Substitutions in a minibinder against a Flavobacteriales PH domain-containing protein

Target sequence: MKKDIFIPKVEDVAIAIVEEENQKKKEWMVYLLNMKNCSIKDTLVSSKGYGKINQKKKKTTFFSHYLDTLKSQSFKKIEMINESVFGLTNEFFLTYYIDGLIHDKKYIFLPESIIKENKTNIPMLNKKGIMIK

Starting minibinder, 92 residues: GLSEEERRREKREEEEWERYLEWWLRVYKRVLSIAQFLIEFNEEELRRSPKNAKETRKKIRELKKVVKNVKALIKQVKEELKEVRERLRGYQ

Backbone model:
């Protein structure tokens, strides 16, 4: 039996890379934001970085996180990210369930896009960072 | 005629269905790989550091449910792809 042709859209779920101060040190933290009015369940985030820095090919270790459930209008920290990888392409893969239906989206932070000049206010966090929705 | 246009429309609909299934197969396989990795990771953490054992066991149980779910989805999608591809060969 055929299903709807539409791929379920990931809407109102964002990944933000946020500059934070921790004990007078500036650090960058990756967050997942659920800006929906419902929970997302069995949430998985994975990432990889790749590209060239100083004409040398580089890639980061692939990492993964199981975030369980994010309630409506909530967020979770994923991990710290080091400025040394901002010259790479940093891809984040998100999957989650709503009503038993899996949703999938790839978020791409382009080389040199994670910079102070591109920071904006991040919803729910009262912090500044770079966000992709 | 109308029957030729209907046949071309049906073929396009089947091709779209095939692409939809292929997309989801890729997604399910990625989720399976990630979930299996995280199960192994958390099982090793359970052996190394028992002080978070309750939380770690919970993660493993939920990840195993995800694995079971996506394995079933992968099987179902593969069966559907076989059928769609057989139907598409009939349009050549």
């Amino acid at each position: 039996m055929k299903k709807d042709i539409f791929i379920p859209k990931v809407e109102d779920v964002a990944i933000a890379i946020v500059e934070e101060e921790n004990q007078k040190k500036k650090e960058w933290m990756v967050y997942l934001l659920n800006m929906k009015n419902c929970s997302i369940k069995d949430t998985l985030v994975s990432s990889k970085g790749y590209g060239k820095i100083n004409q040398k090919k580089k890639k980061t270790t692939f990492f993964s996180h199981y975030l369980d459930t994010l309630k409506s209008q909530s967020f979770k920290k994923i991990e710290m990210i080091n400025e040394s990888v901002f010259g790479l392409t940093n891809e984040f893969f998100l999957t989650y369930y709503i009503d038993g239906l899996i949703h999938d989206k790839k978020y791409i932070f382009l080389p040199e896009s994670i910079i102070k000049e591109n920071k904006t206010n991040i919803p729910m966090l009262n912090k500044k960072g770079i966000m992709i929705k | 005629g109308l029957s030729e246009e209907e046949r071309r429309r049906e073929k396009r609909e089947e091709e779209e269905w095939e692409r939809y299934l292929e997309w989801w197969l890729r997604v399910y396989k990625r989720v399976l790989s990630i979930a299996q990795f995280l199960i192994e990771f958390n099982e090793e953490e359970l052996r190394r550091s028992p002080k978070n054992a309750k939380e770690t066991r919970k993660k493993i149980r939920e990840l195993k449910k995800v694995v079971k779910n996506v394995k079933a989805l992968i099987k179902q999608v593969k069966e559907e792809l076989k059928e769609v591809r057989e139907r598409l060969r009939g349009y050549q």

The site on this PH domain-containing protein is a set of strands carrying L44, S46, S64, Y66, D68, F93, T95, Y97, I102 and D104, along with loop residues including I5, I7, D42 and F62. Two binder helices lie against it. Every verdict on binding comes from a predicted interface, so structures and outcomes alike are computed, not measured. Each variant is built on and compared with the baseline, the best design so far. Substitutions are always in the binder.

Variant 1. With K59V, the predicted grip on the target is far tighter than before. Lysine and valine at this helix 2 position both rest against target Y66, so the contacts do not explain the size of the gain. A compact, uncharged side chain may simply suit the aromatic ring better. K59V joins the baseline.

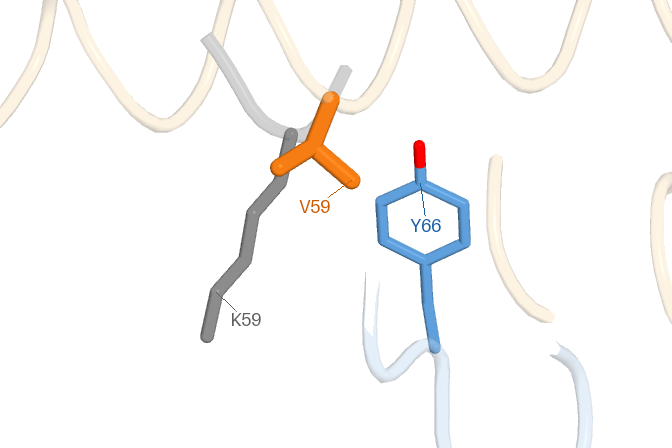
K59V beside target Y66, with the old side chain in gray, the new one in orange and the target in blue. Throughout, dashed lines are the polar contacts of just the one model drawn; some don't hold up in repeat predictions, and the text doesn't count them.

Variant 2. Computed affinity following V31I turns out higher. Valine, on helix 1, touches target T95, while isoleucine also reaches target I102 and D104, probably filling spare room with its extra carbon. Binder F37 and L38 pick up target S64 and H65, respectively. V31I is carried forward.

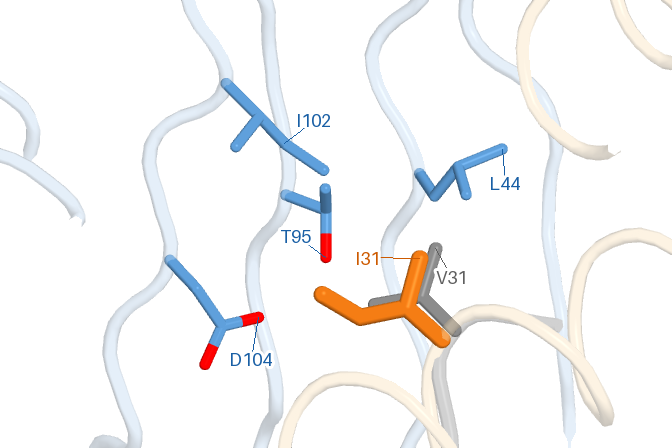
V31I with target L44, T95, I102 and D104.

Variant 3. Quick pass on E62K: it seems binding-neutral in the prediction. On helix 2, a glutamate close to the like-charged target D42 becomes a lysine that lies on target Y66 and forms a salt bridge with target D68. Binder K58 loses its own bridge to that aspartate, which may cancel the benefit. The baseline stays.

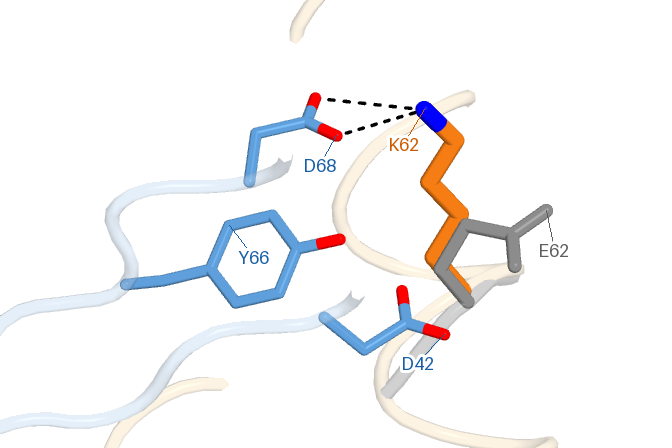
E62K with target D42, Y66 and D68.

Variant 4. Per the model, I34E with N69Y probably lowers affinity sharply. On helix 1, E34 stays against target S46 and F62 and hydrogen-bonds to the serine. On helix 2, Y69 trades a hydrogen bond to target Y97 for one to the backbone of target G100. Partly burying a charge may be costly, but neither substitution is isolated. Both are dropped.

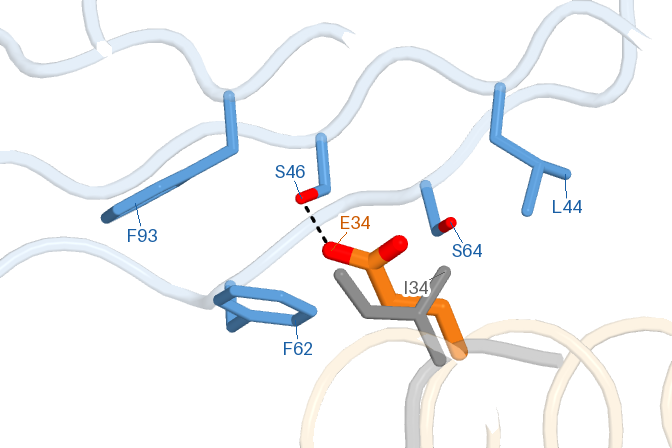
I34E with target L44, S46, F62, S64 and F93.

Variant 5. The E62W variant's modelled grip is far looser. The charge beside target D42 is gone, but no reliable pose emerges, leaving no contacts to read. The bulky indole may not fit here. The baseline is unchanged.

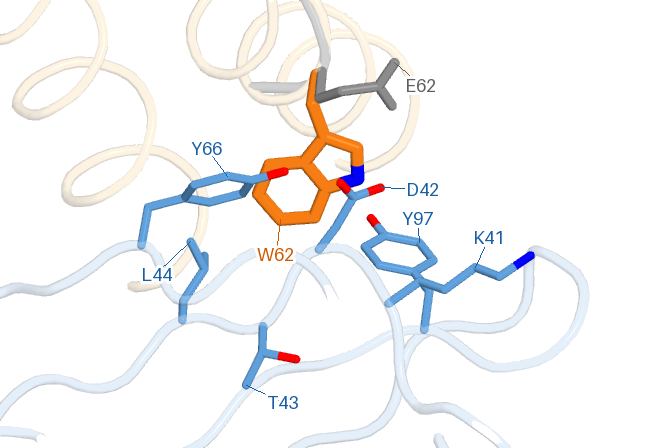
E62W laid onto the baseline pose, near target D42, L44, Y66 and Y97.

Variant 6. Predicted affinity following W24A and E62K turns out higher. On helix 1, tryptophan rested against target I7, whereas alanine only grazes target I5 and I7. Binder Y20 gains a hydrogen bond to the target I7 backbone, while binder W23 and Y28 meet target I7 and I102, respectively. K62 again takes over the bridge to target D68. Since E62K alone was neutral, W24A or the pairing likely accounts for the gain, perhaps by letting the target loop settle closer. Both enter the baseline.

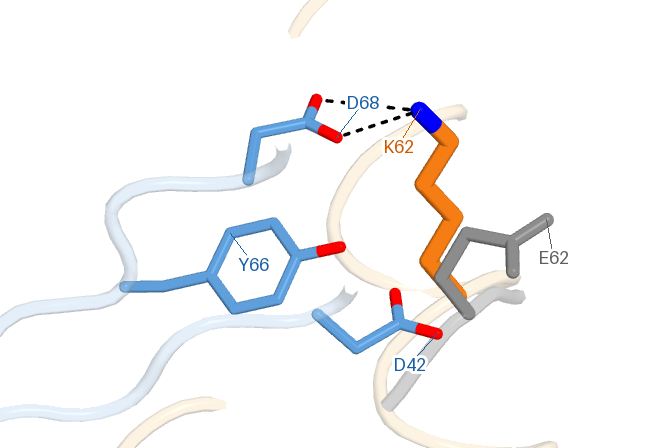
E62K with target D42, Y66 and D68.

Variant 7. V27S with L63K seems to hurt predicted binding badly. In the baseline, V27 on helix 1 contacts target I7 and D104, and L63 on helix 2 contacts target Y66. The variant cannot be placed with confidence. Both substitutions remove nonpolar surface, and either could be responsible. Neither is kept.

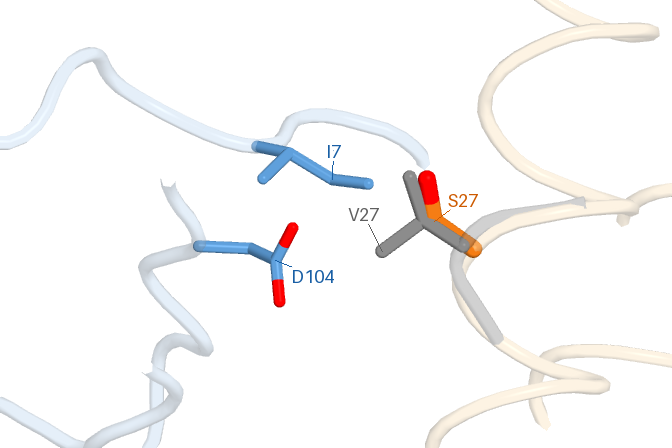
V27S laid onto the baseline pose, with target I7 and D104.

Variant 8. Per the model, R30Y probably lowers affinity. The helix 1 arginine lies against target F93 and pairs with target D104. Tyrosine keeps the first contact, adds target F62 and hydrogen-bonds to target S46, but these apparently do not repay the lost salt bridge. R30 stays.

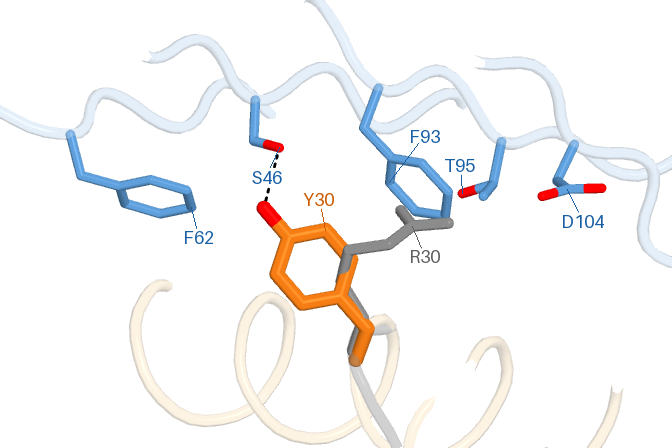
R30Y with target S46, F62, F93, T95 and D104.

Variant 9. The I31L variant's computed grip is looser. Leucine retains target T95 and I102 and adds target L44, which binder I34 gives up. Binder E80 also leaves target I5. Since the two side chains are the same size, branching probably matters. I31 stays.

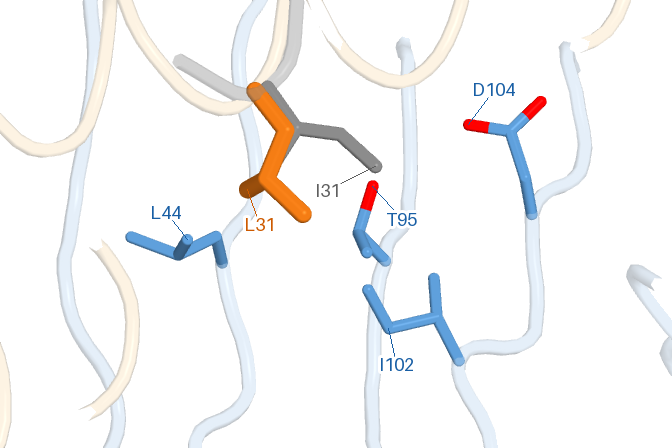
I31L with target L44, T95, I102 and D104.

Variant 10. Modelled affinity following I31V and N69R turns out lower. Valine keeps target T95 but falls short of target I102. Arginine forms a salt bridge with target D42 and still touches target Y97, without the hydrogen bond. Variant 2 suggests that valine contributes to the loss, while the effect of N69R is unresolved. Both are dropped.

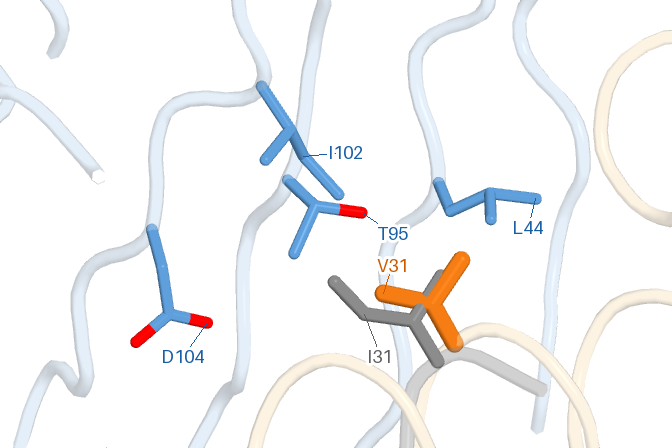
I31V with target L44, T95, I102 and D104.

Variant 11. Quick pass on F37L: predicted binding seems about the same. Phenylalanine on helix 1 leans on target S64, while leucine makes no lasting contact, suggesting that this interaction contributes little. The baseline keeps F37.

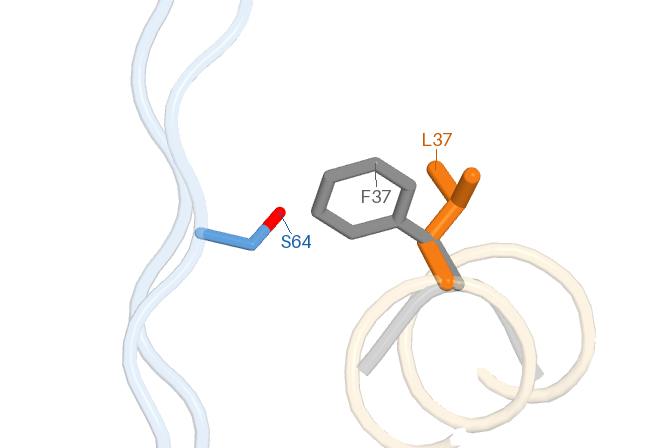
F37L with target S64.

Variant 12. Per the model, L38S with L63M probably lowers affinity greatly. Baseline L38, on helix 1, spans target S64, H65 and Y66, and L63 meets the same tyrosine. No dependable pose is found for the variant. Serine would leave that strand less covered, though methionine may share the blame. Neither is kept.

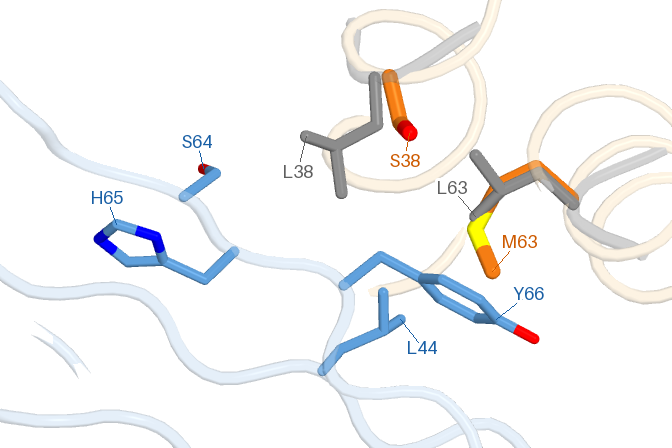
L38S and L63M laid onto the baseline pose, with target L44, S64, H65 and Y66.

Variant 13. The L73D variant's predicted grip is looser. Leucine on helix 2 only brushes target D4 and I102, and aspartate only brushes target Y97. The pose shifts, however, and the target's N-terminal loop loses its hydrogen bond from binder Y20 and its packing with binder L21 and V27. A negative charge near target D4 may be unwelcome. L73 stays.

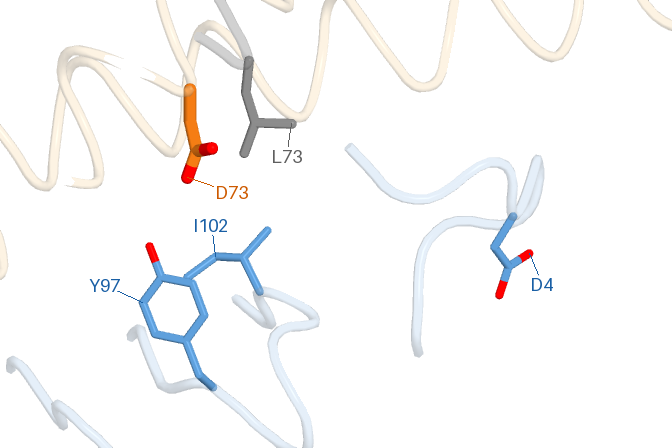
L73D with target D4, Y97 and I102.

Variant 14. Computed affinity following L38M and L63H turns out much lower. Both positions leave target Y66: methionine lies along target F62, F63 and S64, and histidine hydrogen-bonds to that serine. The binder moves, shedding the same loop contacts as in variant 13. The leucines probably fit the tyrosine better, although their separate roles are unresolved. Both leucines remain.

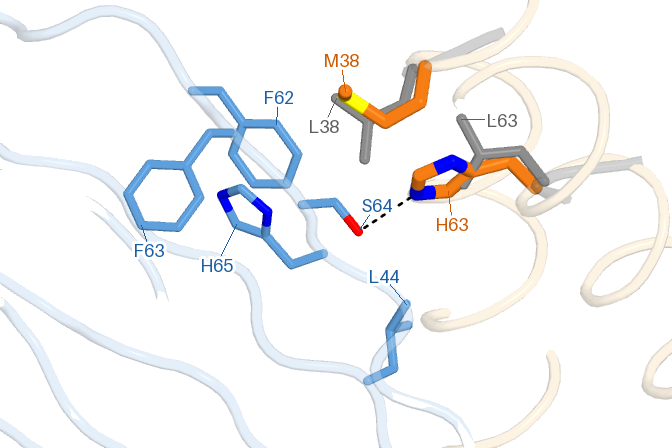
L38M and L63H, with the old binder laid onto the new pose, near target L44, F62, F63, S64 and H65.

Variant 15. A24W with V66L seems to hurt modelled binding severely. Tryptophan reaches target P8 and I102, while position 66 on helix 2 keeps target Y97 and exchanges target D42 for L44. The pose shifts, and binder Y20, L21 and V27 lose their baseline loop contacts. Added bulk at either position could be the cause. Both substitutions are dropped.

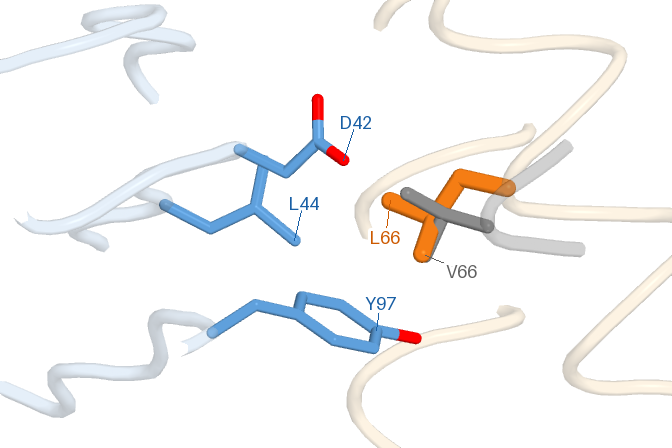
V66L with target D42, L44 and Y97.

Variant 16. Per the model, Q76W probably lowers affinity by a wide margin. Glutamine on helix 2 sits against target I5, but tryptophan finds no stable partner. The binder shifts and the same loop contacts break, suggesting little room for a large ring. Q76 stays.

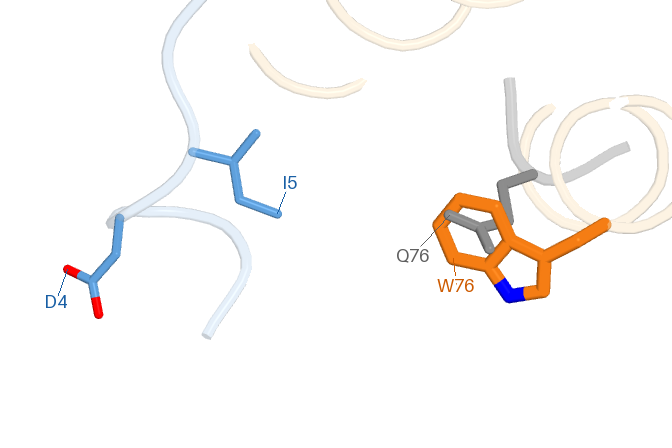
Q76W with target D4 and I5.

Variant 17. The A24L variant's expected grip is far looser. Leucine trades alanine's light touch on target I5 and I7 for a light touch on target I102. In the altered pose, binder Y20 meets target I5 but loses its backbone hydrogen bond. Extra bulk here likely crowds the loop. A24 stays.

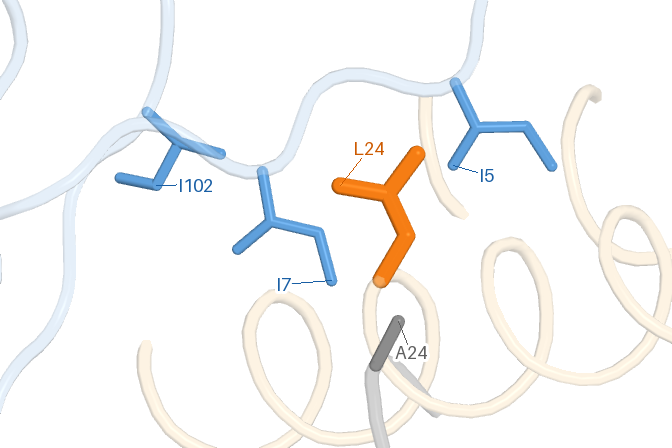
A24L with target I5, I7 and I102.

Variant 18. Predicted affinity following F37Q turns out essentially unchanged. Glutamine only skims target F62 and S64, where phenylalanine pressed on the serine. Together with F37L, this suggests a tolerant position. The baseline stands.

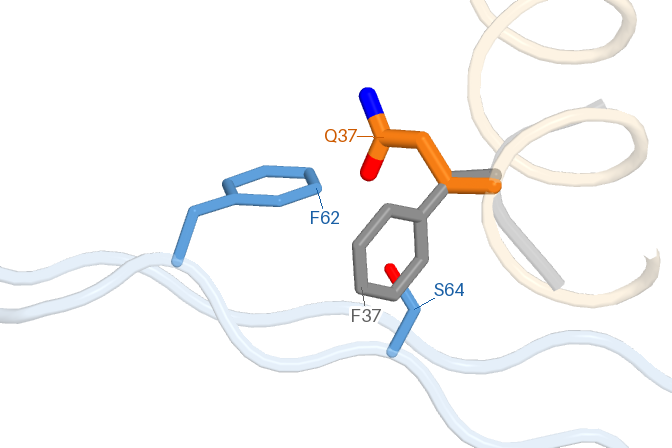
F37Q with target F62 and S64.

Variant 19. Quick pass on A24Q: it seems to hurt predicted binding. Alanine lies just within reach of target I5 and I7, but glutamine holds no consistent contact. The pose moves, again costing the loop contacts of binder Y20, L21 and V27. Polar and nonpolar replacements both trail alanine, which points to size. A24Q is dropped.

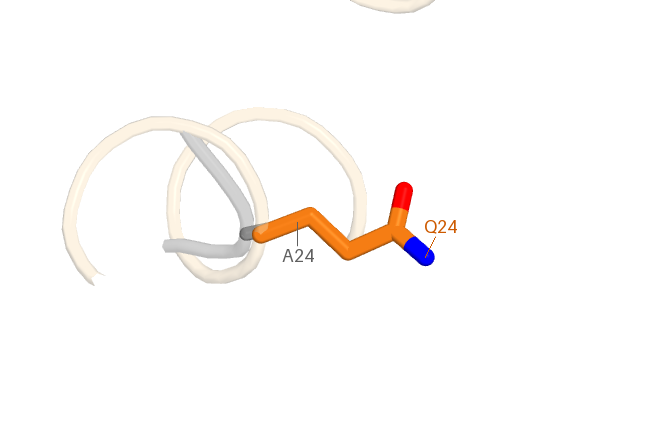
A24Q, with the old binder laid onto the new pose.

The best design overall is variant 6, carrying W24A, V31I, K59V and E62K. It ranks far above the start, and its interface is predicted with confidence.

Final sequence: GLSEEERRREKREEEEWERYLEWALRVYKRILSIAQFLIEFNEEELRRSPKNAKETRKVIRKLKKVVKNVKALIKQVKEELKEVRERLRGYQ

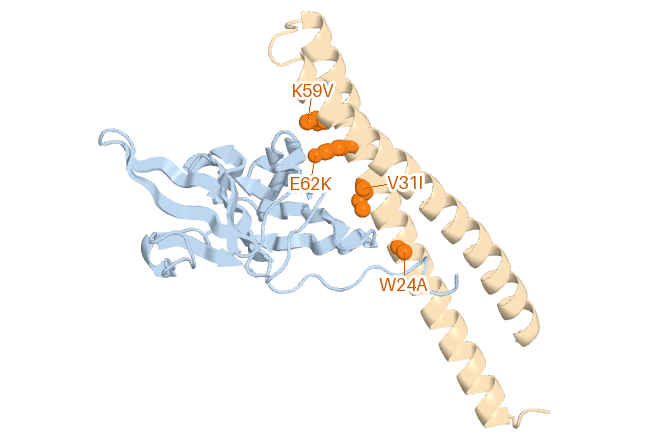
The final complex, with the target in pale blue, the binder in pale orange and side chains that differ from the start as orange spheres.

For this target, the predictions favor closely fitted aliphatic side chains over the strands. Binder position 31 does best with isoleucine against target T95 and I102, and position 59 prefers valine to lysine beside target Y66. Binder L38 and L63 also cover that tyrosine, while V27, I34 and V66 extend the packing and N69 hydrogen-bonds to target Y97. These residues look worth keeping, though the evidence comes only from paired substitutions.

Among charged positions, the predictions favor binder R30 opposite target D104. Lysine and glutamate at binder position 62 perform alike when compared directly, and position 37 accepts leucine or glutamine.

At the target's N-terminal loop, they favor a small residue at binder position 24, apparently leaving room for binder Y20 to hydrogen-bond to the target I7 backbone. The choices to avoid in the binder are larger side chains at 24, tryptophan at 62 or 76, aspartate at 73 and, more tentatively, polar or charged replacements within the nonpolar face.